The target is a DUF971 domain-containing protein from Planctomycetia: MNEDVYPVGLERVDETTVRVQWSDGEEQTLTGEALRNHCPCATCREKRSAPPPDPLELPIVGDSPAVSARAIVSMRPVGNYAYQVTFGDGHDTGIFTFELLRSLKQP

The starting design is an 82-residue minibinder: SPPPKRYIARAYNPDGELALQVEAEEGDIQPTKMIFGPDSEAFEDADIYNFEGITAEEIVEAVRRTAEENGFTFELEVEEIN

Folding the sequences together gives this model.
């Protein structure tokens, strides 16, 4: 199979949901929550790998992030291999390669 | 009141191939669908990937302007949504 699978379509379904049409004919639905939780930027990777934060240092998040914080505000293509995603909380440092995006797909 | 409109903007590269099609609807949700073809990277910097604070008409104008700047042909289809 061709290793170079790339988007041939992108649809914003609602505030937190996009749908990608891939060159191999697959359709994938992605949510802002799934993207944000798997953001590959160095800061997010370090947070996922780090020990739990010192309680004195970190604001307490008592509930799940608001839906608006997980909004997908923009998805800008980066070269022929990735999207840069901006979220409703202002986080914009994640470069999501097409390979990474496809790895979030359930079989 | 008049029904909302759906815009279908198409940009063709100099070889006549469809480089980009953007479908945008007026409305609260503002669904946007993009179809990418050859030379669609010409639109990488166009203001069409920002889903908040942009109207369907602004998306269409961004496609038109970018197509013109790159020597592409632009076509627009307008439909009423029932």
């Amino acid at each position: 199979m061709n290793e170079d699978v790339y988007p041939v379509g992108l649809e914003r379904v609602d505030e937190t949901t996009v749908r990608v049409q891939w060159s191999d004919g697959e359709e994938q639905t992605l949510t802002g929550e799934a993207l944000r939780n798997h953001c590959p930027c160095a800061t997010c990777r370090e947070k996922r790998s780090a020990p739990p934060p010192d309680p004195l240092e970190l604001p307490i998040v008592g509930d799940s992030p608001a839906v608006s914080a997980r909004a997908i505000v923009s998805m800008r293509p980066v070269g022929n291999y990735a999207y840069q995603v901006t979220f409703g909380d202002g986080h914009d440092t994640g470069i999501f390669t097409f390979e990474l995006l496809r790895s979030l797909k359930q079989p | 009141s008049p029904p909302p409109k759906r815009y279908i903007a198409r940009a063709y590269n100099p070889d006549g191939e469809l480089a980009l099609q953007v479908e945008a609807e007026e409305g609260d949700i503002q669904p946007t669908k993009m179809i990418f073809g050859p030379d669609s990277e010409a639109f990488e910097d166009a203001d069409i990937y920002n889903f908040e604070g942009i109207t369907a008409e602004e998306i269409v104008e961004a496609v038109r302007r970018t197509a013109e700047e790159n020597g592409f042909t632009f076509e627009l289809e307008v439909e009423e949504i029932n």

The site comprises two stretches of the target, Pro7 to Asp14 and Ala71 to Pro77, with Tyr83 and Gly88. The binder's third strand pairs with the first stretch, and a loop bearing its Tyr49 and Phe51 follows the second. All structures and outcomes here are computed, with no experiment behind them. Each step makes swaps in the template, the best design so far.

The first step is Lys33→Arg + Met34→His. In the third strand, Lys33 rests against target Glu11, while Met34 touches target Leu10 and pairs with its backbone. Predicted binding suffers badly. No reliable complex emerges, so neither swap can be singled out.

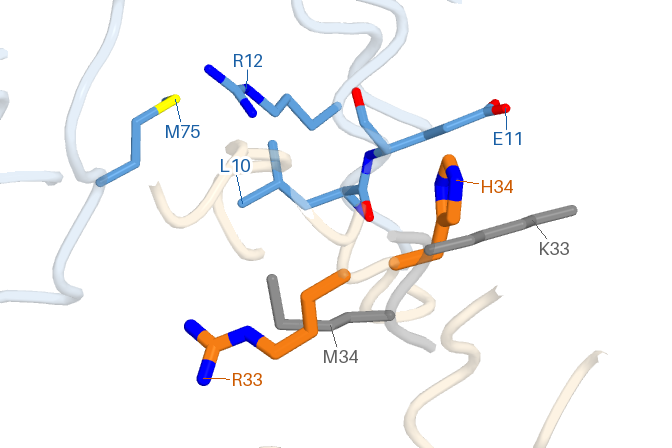
Lys33→Arg + Met34→His overlaid on the template's pose near target Leu10 and Glu11, with old side chains gray, new ones orange and target residues blue. Throughout, dashed lines are the polar contacts of just the one model drawn; the text follows the consensus of the predictions, so the two can differ.

Phe36→Val + Phe51→Glu replaces two aromatics. Phe36 covers target Pro7 through Leu10, and Phe51 lies against target Arg12 and Ile72 through Met75. The predicted verdict is a severely impaired binder. Its placement is uncertain; plausibly, a smaller side chain and a charged one cover these largely nonpolar patches poorly.

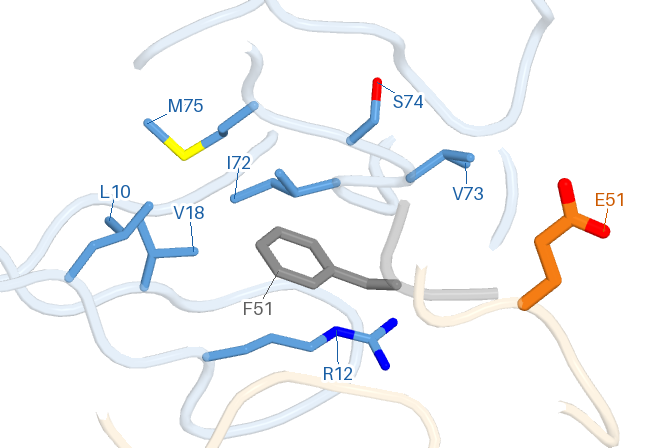
Phe51→Glu overlaid on the template's pose near target Arg12, Ile72 and Met75.

Lys33→Val + Tyr49→Ile + Phe51→Tyr alters both binder segments, including Tyr49, which leans on target Arg76 and Pro77 and pairs with the Met75 backbone. After these swaps, the binder is predicted to bind far more loosely. Without a dependable model, even the added hydroxyl at 51 cannot be judged separately.

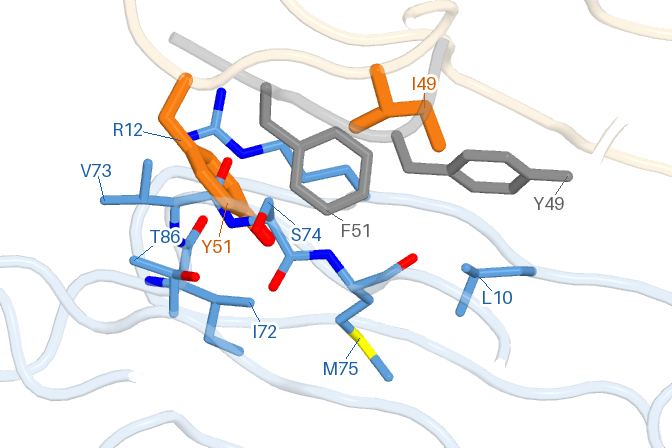
Tyr49→Ile + Phe51→Tyr overlaid on the template's pose near target Arg12, Val73 and Met75.

Pro31→Asp + Lys33→Thr changes a loop proline that grazes target Arg12 and the lysine beside target Glu11. The prediction: a much worse binder. Docking is again unresolved, though losing a rigid proline or a positive charge near glutamate could matter.

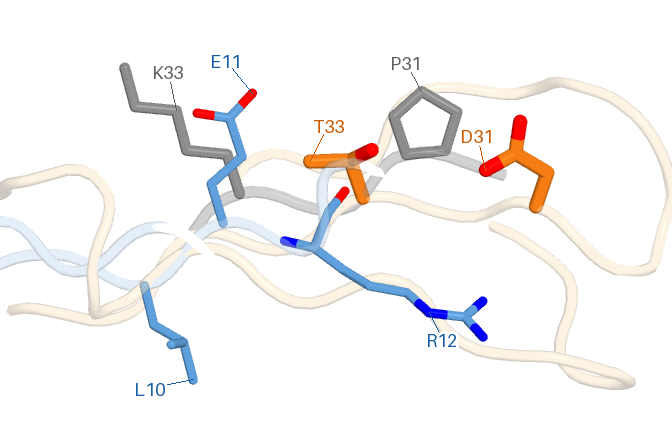
Pro31→Asp + Lys33→Thr overlaid on the template's pose near target Glu11 and Arg12.

Met34→Lys + Glu52→Tyr replaces the methionine on target Leu10 and a loop glutamate that touches target Val73, near the like charge of Glu15. The computed effect is to reduce binding sharply. No trustworthy pose results, and any relief of repulsion is evidently insufficient.

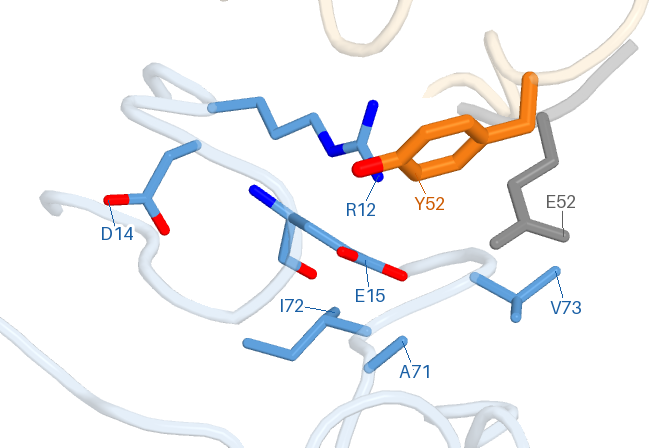
Glu52→Tyr overlaid on the template's pose near target Glu15 and Val73.

Consider Gln30→Leu + Tyr49→Trp. The loop residue Gln30 has no lasting target contact, while Tyr49 sits on target Arg76 and Pro77. The pair helps predicted binding and becomes the template. Trp49 keeps the old contacts and also lies against target Leu10 and Met75, although binder Met34 loses its packing with Leu10. The backbones of binder Ile29 and Leu30 now hydrogen-bond to target Arg12, and Ile29 meets target Asp14. The broader indole, the newly engaged loop or both may account for the gain.

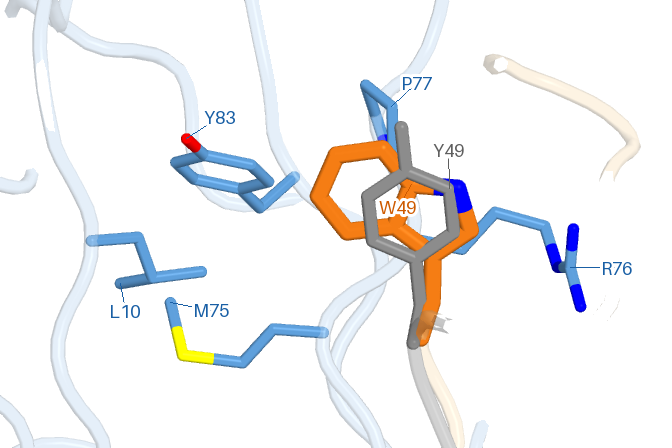
Tyr49→Trp with target Leu10, Met75, Arg76 and Pro77.

Ile35→Asn + Phe51→Val changes a strand residue skimming target Val8 and Gly9, and the ring against target Arg12 and Val73 through Met75. The modelled verdict is a greatly weakened binder. Asn35 remains peripheral, but Val51 touches only Val73 and loses its backbone bond there. Binder residues 29 and 30 also give up their bonds to Arg12. Valine seems too short to span this patch.

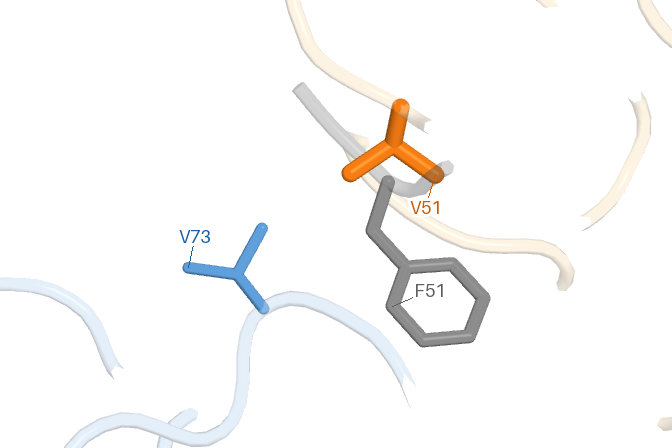
Phe51→Val beside target Val73, with the old binder overlaid on the new pose.

Phe36→Tyr + Glu52→Gln modifies the ring over target Pro7 through Leu10 and the glutamate on target Val73. Afterward, binding is expected to be much looser. Tyr36 hydrogen-bonds to target Tyr83 but leaves Leu10, Gln52 stays on Val73, and binder Leu30 loses its bond to target Arg12. A new polar contact may be poor compensation for nonpolar packing.

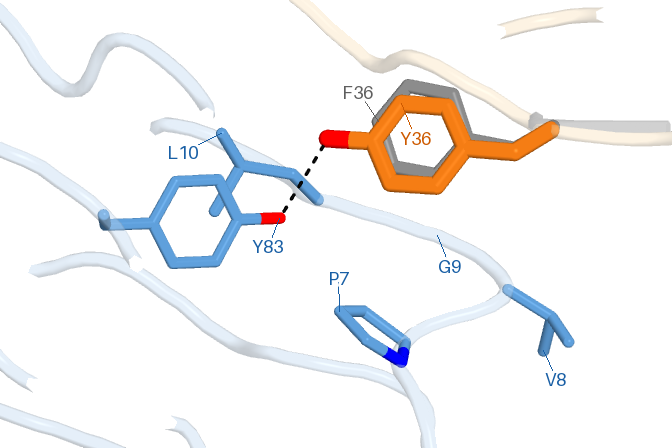
Phe36→Tyr with target Pro7, Val8, Leu10 and Tyr83.

Thr32→Ile + Glu52→Arg involves a strand residue paired with the backbone of target Arg12, and the same glutamate on Val73. The prediction: a better binder, which becomes the template. Ile32 preserves the pairing and adds side-chain packing, probably against the arginine's hydrocarbon stem. Arg52 still touches Val73. Its charge may suit nearby target Glu15, but no salt bridge appears.

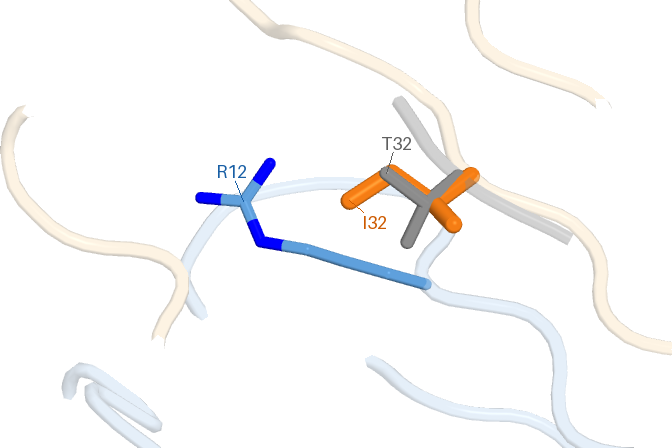
Thr32→Ile beside target Arg12.

Ile32→His + Arg52→Gln revisits those residues on target Arg12 and Val73. The computed effect is a steep drop in binding. His32 retains only the backbone pairing, Gln52 makes glancing contacts, and binder residues 29 and 30 release Arg12. Binder Met34 and Phe51 recover some earlier contacts, apparently too little to compensate.

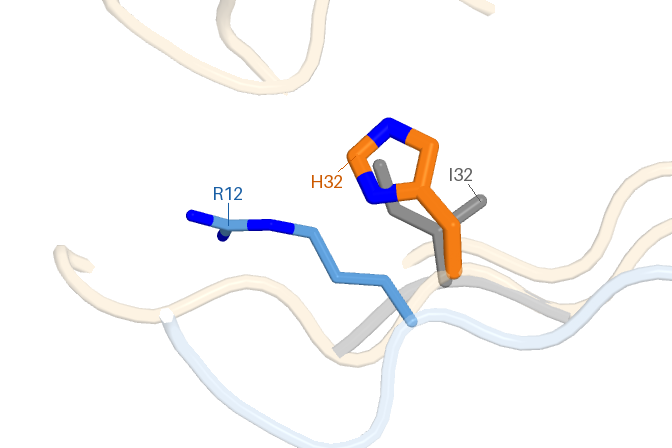
Ile32→His beside target Arg12.

Next comes Pro3→Met + Ile35→Thr + Glu44→Ala. Pro3 has no persistent target contact, Ile35 skims target Val8 and Gly9, and the loop residue Glu44 touches target Pro77 and hydrogen-bonds to the Gly79 backbone. Predicted binding benefits, and all three swaps enter the template. Met3 and Thr35 add no contacts, while Ala44 loses the hydrogen bond and only brushes target Arg76 and Pro77. The contacts do not explain the gain.

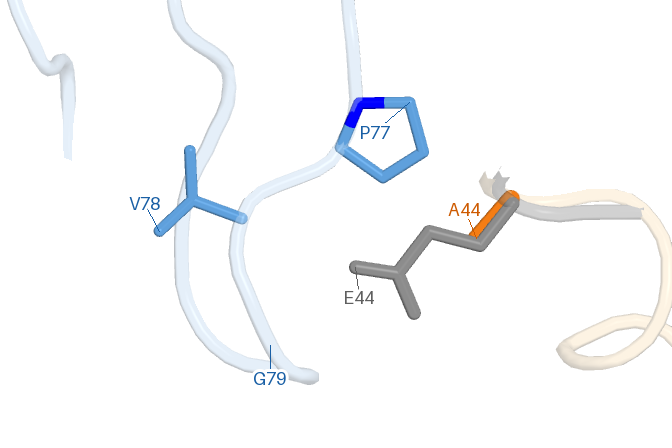
Glu44→Ala with target Pro77, Val78 and Gly79.

Ile32→Ala + Arg52→Lys shortens the side chains on target Arg12 and Val73. The predicted verdict is an impaired binder. Lys52 keeps its contact and binder Phe51 gains some, but Ala32 no longer lies against the arginine, and binder Ile29 leaves target Asp14. This again suggests value in a sizeable aliphatic group at 32.

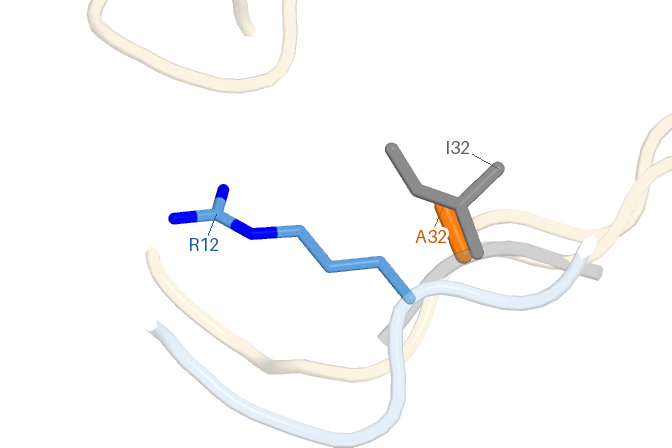
Ile32→Ala beside target Arg12.

Leu30→Ser + Asp45→His changes two loop residues, the first bonded through its backbone to target Arg12, the second without a regular partner. The resulting binder is predicted to bind more loosely. Ser30 keeps the bond, His45 finds no partner, and packing around binder Ala44 and Phe51 shifts. These contacts offer no clear cause.

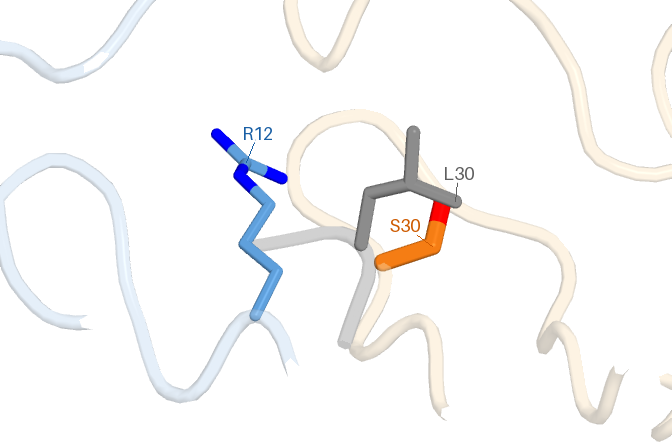
Leu30→Ser beside target Arg12.

Phe36→Thr + Asn50→Phe + Phe51→Pro replaces both interface phenylalanines and a loop asparagine that grazes target Val73 and Ser74. The prediction: a far worse binder. No convincing complex forms. Beyond the loss of the original rings, proline lacks the amide hydrogen that backbone pairing with Val73 may need.

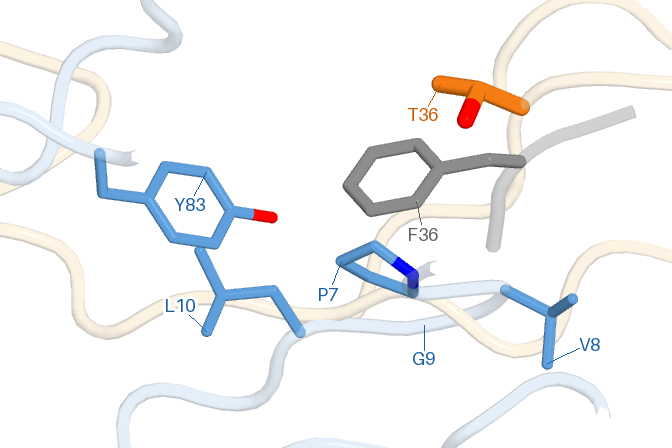
Phe36→Thr overlaid on the template's pose near target Pro7, Val8 and Leu10.

Leu30→Gly + Phe36→Val + Ala46→Asp alters the residue bonded to target Arg12, the ring over target Pro7 through Leu10, and a loop alanine brushing target Arg76. The computed effect is to reduce binding. Val36 touches only Val8, Gly30 loses its bond, and packing by binder Ile29, Ile32 and Trp49 thins. The Asp46 backbone bonds to Arg76, and binder Asp28 forms a salt bridge with Arg12, but such polar gains apparently cannot replace the lost packing.

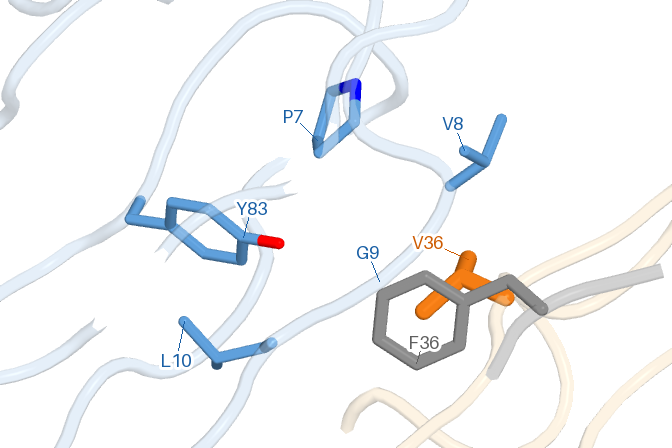
Phe36→Val with target Pro7, Val8, Gly9 and Leu10.

Consider Leu30→Arg + Arg52→Lys, at the residues meeting target Arg12 and Val73. The pair hurts predicted binding. Lys52 stays on Val73, while Arg30 reaches target Asp14 and Glu15 but crowds the like charge of Arg12. Its backbone bond disappears, as do binder Ile29's contacts, so repulsion may be unsettling the loop.

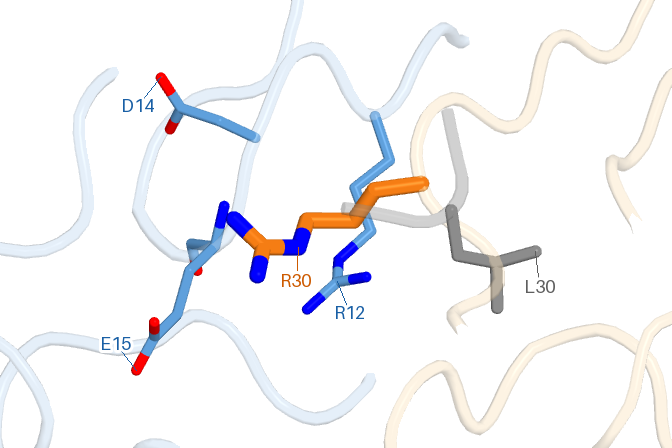
Leu30→Arg with target Arg12, Asp14 and Glu15.

The best design carries Pro3→Met + Gln30→Leu + Thr32→Ile + Ile35→Thr + Glu44→Ala + Tyr49→Trp + Glu52→Arg. Its interface is modelled with confidence, and its predicted binding is far better than the starting design's.

Its sequence is: SPMPKRYIARAYNPDGELALQVEAEEGDILPIKMTFGPDSEAFADADIWNFRGITAEEIVEAVRRTAEENGFTFELEVEEIN

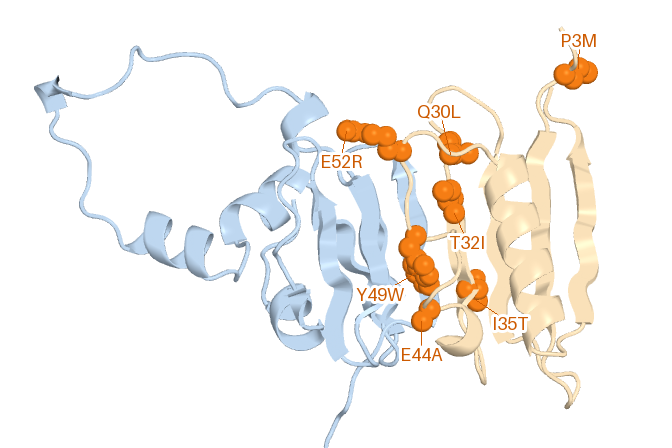
The final complex, with the target pale blue, the binder pale orange and side chains that differ from the start as orange spheres.

The predictions favor a binder that pairs its backbone with both target stretches, through positions 32, 34 and 36 on one side and 49 and 51 on the other. They favor large aromatics over that framework: Phe36 across target Pro7 through Leu10, Trp49 between target Leu10 and Pro77, and Phe51 against target Arg12 and Val73. Around Arg12, they prefer binder Ile32 for packing, with the backbones of Ile29 and Leu30 supplying hydrogen bonds. The binder's Lys33 beside target Glu11, Met34 beside target Leu10 and Arg52 on target Val73 also appear worth keeping.

The predictions disfavor shrinking either phenylalanine or giving it a hydroxyl, placing a positive charge at 30, and trading nonpolar packing for scattered polar contacts. Because every step combines swaps, these preferences are inferred from patterns, and none is established for a residue on its own.